# Recognizing a strand edge and its neighboring helix on GDP-mannose pyrophosphatase

An exposed strand offers a binder backbone hydrogen bonds, but only if the surrounding side chains also fit. At this site on GDP-mannose pyrophosphatase from a Chlamydiota bacterium, the strand lay beside a helix bearing both charged and aliphatic residues. A 64-residue minibinder had to accommodate the two surfaces at once.

Target sequence: MINSLKQKELESQAIASEKRIFEGKVFSVIREDLKFEGLPPHFWEIVQHPGAVALLPVTQKGTLLLIQQWRRPVEKILYEIPAGTLKKNEIPEKAAIRELQEEIGYLPKTLIPFGGLYSAPGFCSEYIHLYIAKDLSESTLPADDHEAIDIVELSLEEALGFIDDGTIQDAKTIISLLRYQRLLETHA

Starting binder sequence: NYVPIVVEIEGDEIELEAEILDEDDEHIVVYIVYNDKDYIVYARKDGDGLEVEAVIYPDLDFNN

Folding the sequences together gives this model.
């Protein structure tokens, strides 16, 4: 029987081999075979993702700007906070400022780091950096021609109601809204 | 390396030499320390100067 710290230590010393089995537009898939002295070998199939940023935009009147977006992998239109994938060597703060301008046409004069999350760490390396975006000023950057995004303005109460009735099903959006609610309650 | 910048933080207009984290033809990202807190500043290049467009605050603390 080994605990997670012991497994981390053993794997750091294991003989690893790696094969890229798929290279996509956004992510790749690798297979890693780990060999241990004295233990059975095992392998992982890993989706390698460059990481992402997501922003909770707050207007001066305290409403929230979400988007509706067609998500091909799940074949649904989802309510989401604005988000996007990091470019190569792009620091998260620059990506956050860029993505908001691309997706909803606002420059956030104030950004507040809001932690982060692993979206699916059992098989994917994606880490999403979260931000609260305030002091929004109109400023647009070109978006992908094949990306249709509709902007939706909601009160926090409306957004929480959409979580409760299942209208909002996107994890980063749910987590950001609930954490924002908690933030406001603990500072009220 | 470092660049002079003027930025408003916590109601104070400050001028200091800021560490460059990233730069392209139109924008610069710099790191500053003010009152023992770390900030990141996103500025547009405007002739010989810099126009601050965004300030990234150090954490979730909203006091000031």

All structures and binding effects described here were computed rather than measured, and may be mistaken.

In the starting model, Val55 and Tyr57 of the binder's fifth strand paired with the target backbone along Lys109 and Leu111. Binder Val29, Ile40 and Tyr42 met target Ile91, Glu93 and Ile97, respectively, while binder Asp22 and Asp24 formed salt bridges with target Lys94.

## 1. D24W and D59I

The predicted interface after D24W and D59I was far less stable than the starting one. Both changes fell in binder loops, where Asp24 had paired with target Lys94 and Asp59 had only grazed target Ile112 and Pro113. The candidate could not be placed reliably on the target. Losing the salt bridge was a plausible cause, although the two changes were not separated. The starting design remained the running best.

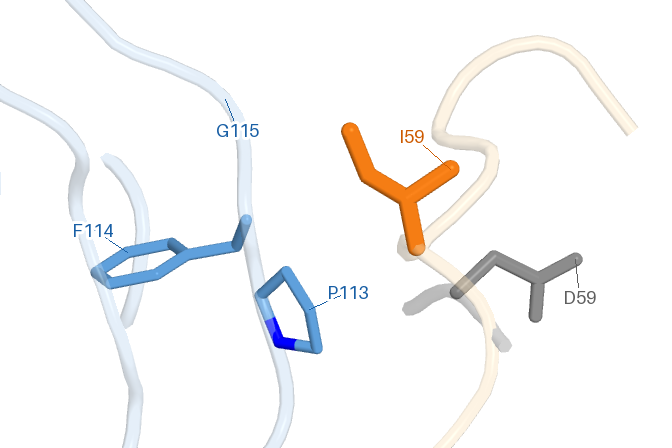
D59I is shown near target Pro113, Phe114 and Gly115, with the old side chain gray, the new one orange and target residues blue. Throughout, dashed lines are the polar contacts of just the one model drawn; the discussion ignores those that don't recur across predictions.

## 2. V29L and N63A

Together, V29L and N63A were predicted to be favorable for binding. On the binder's third strand, Val29 had rested against target Ile91, whereas the longer leucine lay against Glu93 and Lys94 of the target helix, residues whose methylene groups can offer nonpolar contact. In the binder's tail, Asn63 had lacked a steady partner, and alanine brushed target Ile112, Pro113, Leu183 and His187.

The binder also shifted. Its Asp22 exchanged the salt bridge for a hydrogen bond to the backbone of target Ile91 and packing against Ile91 and Lys94. Binder Ile40 and Glu53 lost their packing with target Glu93 and Leu107, respectively. Neither change could be credited alone, and both were carried forward.

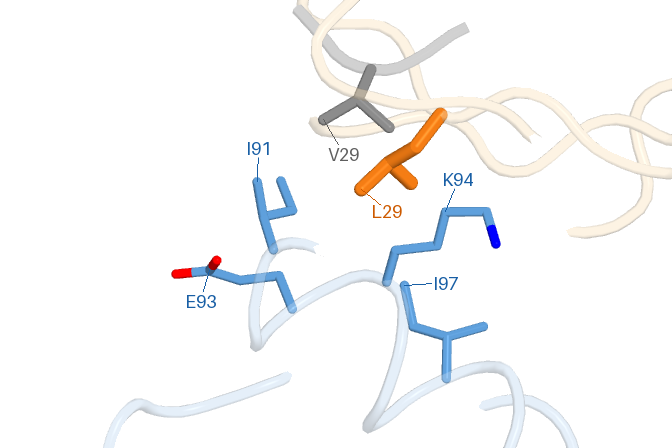
V29L is shown with target Ile91, Glu93, Lys94 and Ile97.

## 3. D22R and E53A

With D22R and E53A included, the binder was expected to fall far short of the running best. Asp22, on the binder's second strand, had hydrogen-bonded to the backbone of target Ile91, while Glu53, on the fifth, had only skimmed target Gln101 and Leu107. No dependable complex emerged. Arginine cannot replace a carboxylate as a hydrogen-bond acceptor and may have been repelled by target Lys94. Neither change was kept.

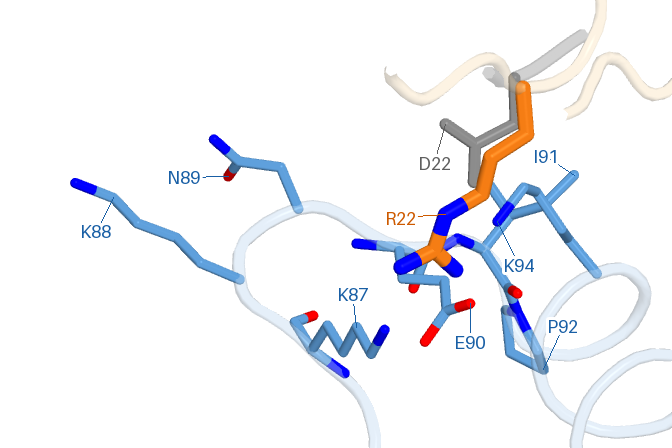
D22R is overlaid on the earlier pose, near target Glu90, Ile91 and Lys94.

## 4. D22R and D59Y

Against the target, D22R with D59Y made for a much worse predicted binder, with no well-defined placement. The carboxylate that bonded to target Ile91 was again removed, and binder Asp59, which by now lay against target Ile112, became a bulky aromatic residue. The repeat cast suspicion on arginine without clearing tyrosine, and both were dropped.

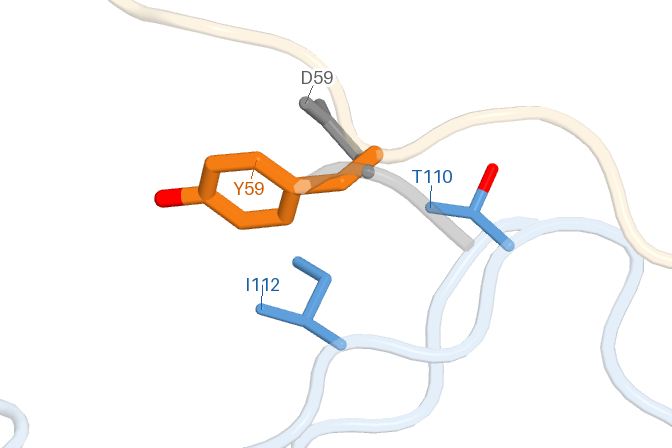
D59Y is overlaid on the earlier pose, beside target Thr110 and Ile112.

## 5. I40Y and Y42T

The I40Y and Y42T variant showed much poorer computed binding. On the binder's fourth strand, Ile40 had made glancing contact with target Glu93 and Ile97, and Tyr42 had covered target Ile97 and Leu107. The new arrangement was too uncertain to interpret. Threonine may have been too short to cover that hydrophobic pair, or a ring at position 40 may have crowded the helix. The running best stood.

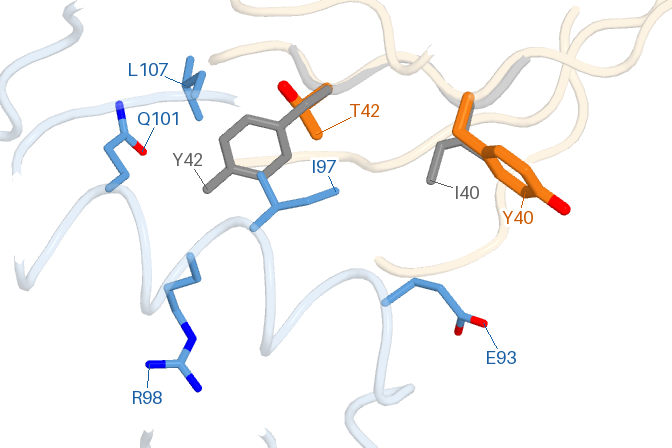
Y42T and I40Y are overlaid on the earlier pose, with target Glu93, Ile97, Gln101 and Leu107.

## 6. D12E

The D12E variant was predicted to engage the target about as strongly as the running best did. Neither aspartate nor glutamate at this second-strand position made a lasting target contact, consistent with little effect from an extra methylene group. The change was not retained.

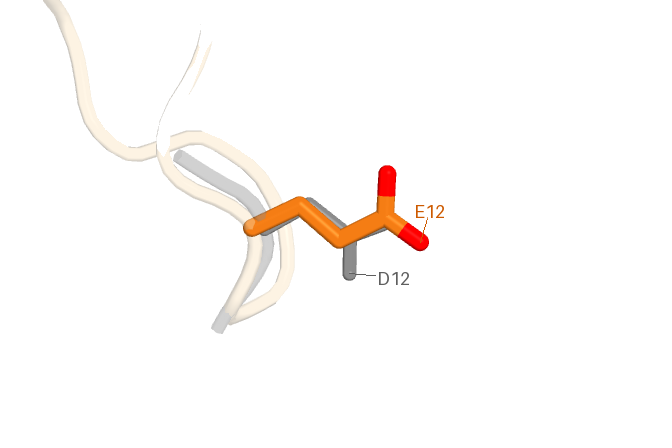
D12E is shown with no target residue close enough to be drawn.

## 7. L29K and Y57F

After L29K and Y57F, the modelled interface was far less stable, and the binder had no clear position. Binder Leu29 had lain against target Glu93 and Lys94, and binder Tyr57 had shared backbone hydrogen bonds with target Lys109 and Leu111. Phenylalanine can make the same backbone bonds, so a charge at the packed position 29 seemed the likelier problem, although loss of the hydroxyl could have mattered. Both changes were discarded.

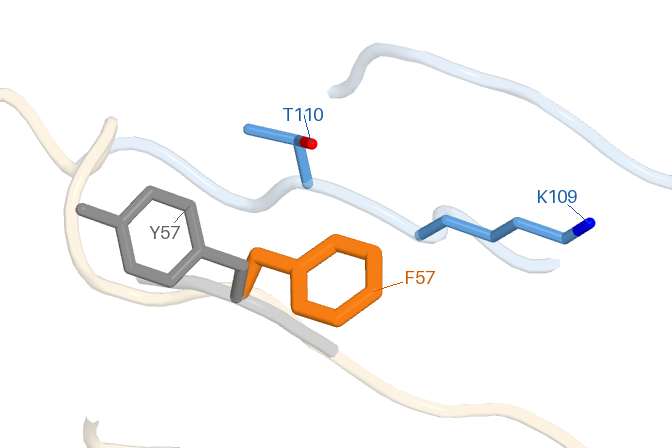
Y57F is overlaid on the earlier pose, beside target Lys109 and Thr110.

## 8. D22K and A54R

The pairing of D22K and A54R was computed to be strongly unfavorable. It removed the binder's acceptor for the backbone of target Ile91 and put a long cation on the fifth strand, where Ala54 had fitted against target Leu107. No trustworthy geometry resulted. Added positive charge may have suited a site containing target Lys94 and Lys109 poorly, and neither change survived.

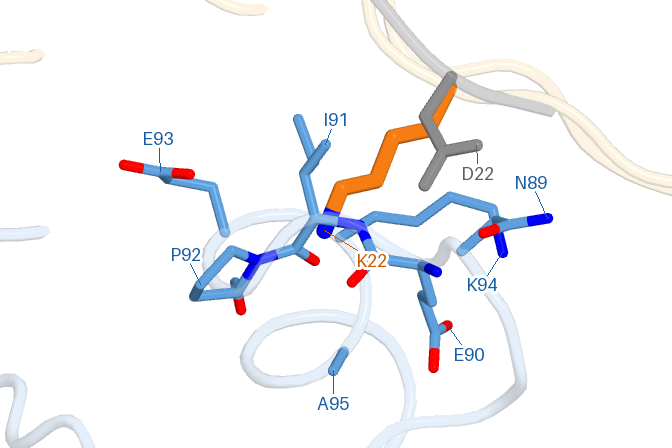
D22K is overlaid on the earlier pose, near target Glu90, Ile91, Glu93 and Lys94.

## 9. Y57E and A63T

As long as it carried Y57E and A63T, the binder was expected to underperform the running best. Binder Glu57 preserved the backbone bonds to target Lys109 and Leu111, and binder Thr63 settled against target His187, which alanine had only brushed. These contacts did not explain the decline, though glutamate's weaker preference for strands may have contributed. The candidate was set aside.

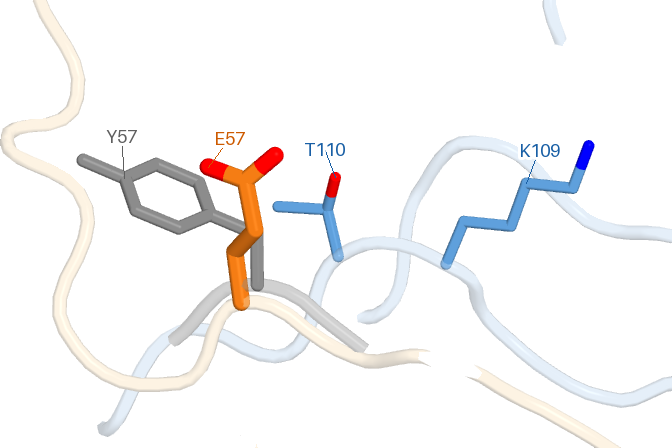
Y57E is shown beside target Lys109 and Thr110.

## 10. L29A and Y57V

L29A with Y57V made for a far worse binder in the prediction, one that could not be positioned with confidence. Alanine probably lacked the reach that had brought binder Leu29 to target Glu93 and Lys94. Valine suits strands and could in principle have paired with target Lys109 and Leu111, but it offered less surface than binder Tyr57. Either loss could have counted, and neither change was kept.

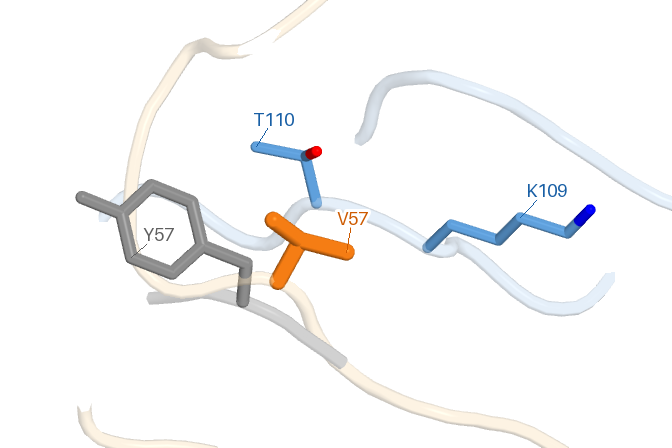
Y57V is overlaid on the earlier pose, next to target Lys109 and Thr110.

## 11. I40M and F62Y

The I40M and F62Y variant showed better predicted binding. The binder's flexible Met40 packed against target Glu93, which isoleucine had scarcely reached. In the binder's tail, Tyr62 kept phenylalanine's contacts with target Ile112 and Leu183 and its backbone hydrogen bond to target His187, while adding a hydrogen bond to target Lys134.

Elsewhere, binder Leu29 reached target Ile97, binder Glu53 hydrogen-bonded to target Gln101, and binder Ala63 met target Phe114, although binder Ile56 parted from target Thr110. The benefit may therefore have been spread across the interface. Both changes entered the running best.

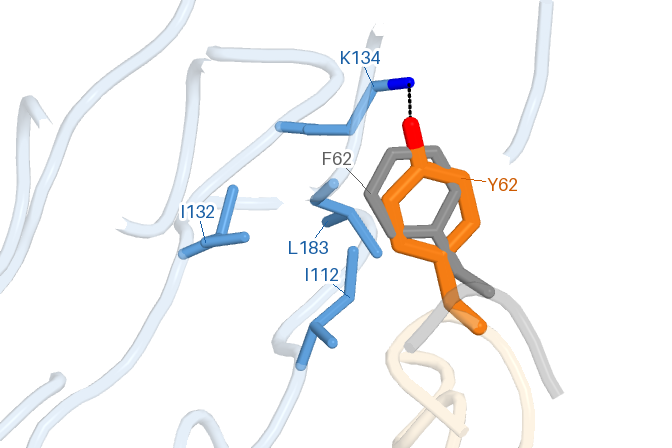
F62Y is shown among target Ile112, Ile132, Lys134 and Leu183.

## 12. L21M

The L21M variant engaged the target about as strongly as the running best did, according to the prediction. On the binder's second strand, methionine rested against target Ile91, which leucine had hardly touched. Binder Met40 also gained contact with target Leu111, and binder Ile56 with target Thr110. The added contacts brought no evident benefit, and Leu21 stayed.

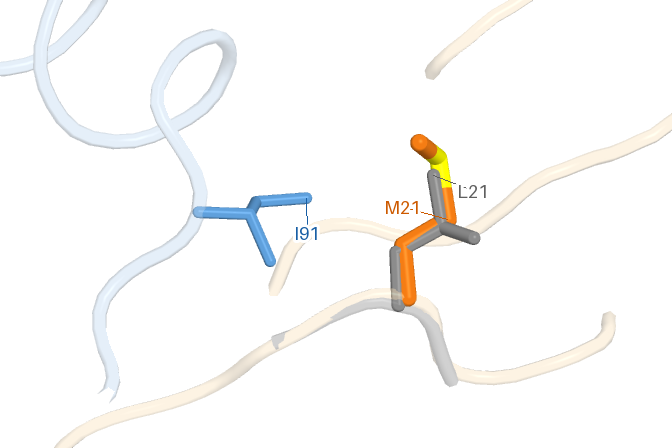
L21M is shown beside target Ile91.

## 13. I56L and Y62I

The computed interface after I56L and Y62I was much less stable, with no reliable binding geometry. Ile56, on the binder's fifth strand, had spanned Ile97 of the target helix and Pro108 of the target strand. Binder Tyr62 had covered target Ile112 and Leu183 and bonded to Lys134. Both replacements were hydrophobic, which suggested that branching at position 56, the phenolic ring at position 62, or both mattered. The running best was unchanged.

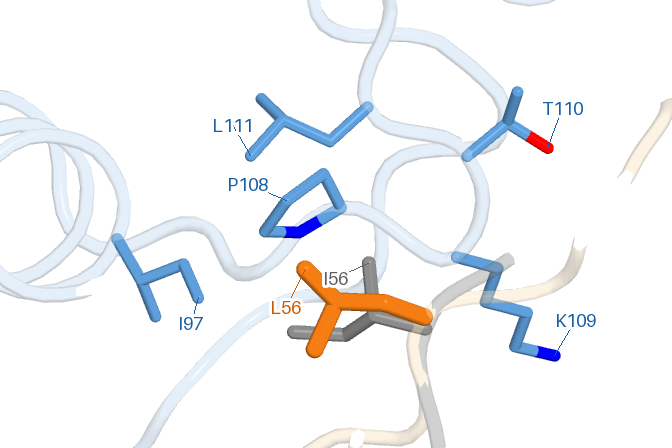
I56L is overlaid on the earlier pose, with target Ile97, Pro108, Thr110 and Leu111.

## 14. P58Y

P58Y had a favorable predicted effect on binding. Proline, on the binder's fifth strand, had made only marginal contact with target Leu111. Tyrosine lay against target Glu93, Leu111 and Pro113 and hydrogen-bonded to Glu93, while binder Ile56 and Tyr57 both gained contact with target Thr110. A broad ring with a polar tip apparently suited this mixed patch, and removing proline may also have eased the strand's geometry. The change was carried forward.

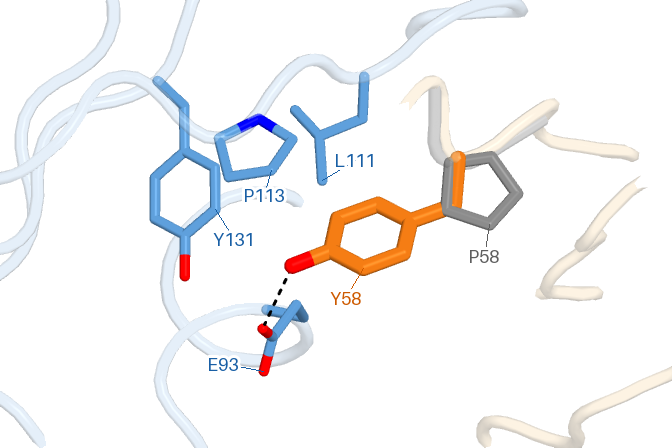
P58Y is shown with target Glu93, Leu111, Pro113 and Tyr131.

## 15. I56F

With I56F included, the binder was expected to trail the running best by a wide margin. Phenylalanine kept isoleucine's contacts with target Ile97 and Leu111 but exchanged Pro108 and Thr110 for Lys109. Binder Asp24, Leu29 and Tyr42 also lost their packing against target Lys94, Ile97 and Leu107, respectively. The larger ring plausibly wedged the surfaces apart, and Ile56 was retained.

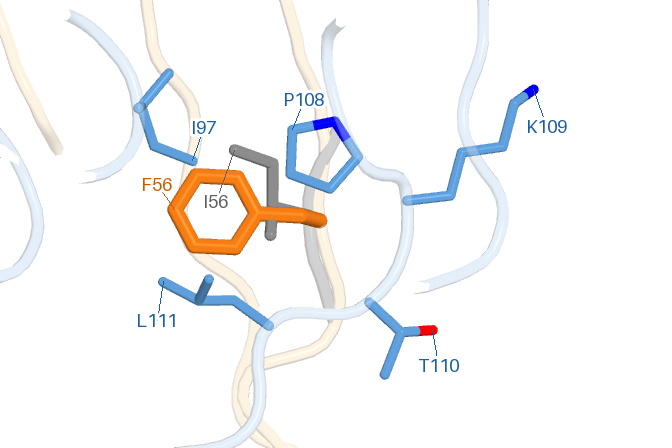
I56F is shown with target Ile97, Pro108, Lys109, Thr110 and Leu111.

## The resulting design and the site's preferences

The best design overall was candidate 14, which combined V29L, I40M, P58Y, F62Y and N63A. It was predicted to bind far better than the starting design, with a confidently modelled interface.

Final binder sequence: NYVPIVVEIEGDEIELEAEILDEDDEHILVYIVYNDKDYMVYARKDGDGLEVEAVIYYDLDYAN

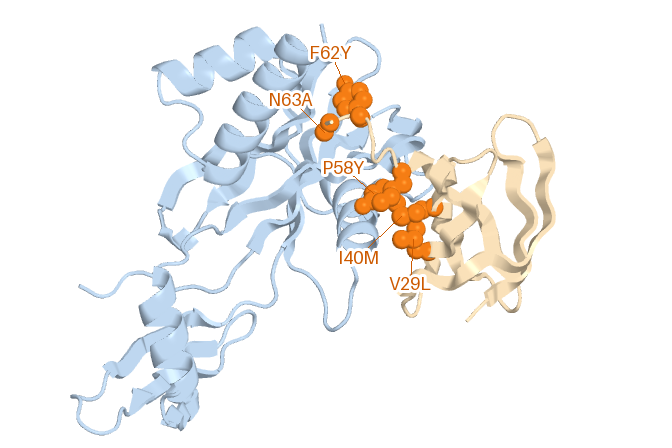
The whole final complex is shown with the target pale blue, the binder pale orange and the side chains that differ from the start as orange spheres.

The predictions favored a binder that paired its backbone with target Lys109 and Leu111, here through Tyr57 and Asp59, and placed well-fitted side chains alongside. The clearest evidence came from single changes. Binder position 56 favored isoleucine over phenylalanine between the target's helix and strand, and position 58 favored tyrosine over proline against target Glu93, Leu111 and Pro113.

The other preferences rested on paired changes and were less certain. Facing the target helix, the predictions favored the binder's nonpolar Leu29 and Met40 and aromatic Tyr42, with acidic Asp22 and Asp24 near target Ile91 and Lys94. In the tail, they favored a small Ala63 and an aromatic residue at position 62 over target Ile112 and Leu183, although the bond to target Lys134 did not persist in the final model. They disfavored candidates that put positive charge at binder position 22, shortened or charged Leu29, replaced Tyr57, or removed the rings at positions 42 and 62.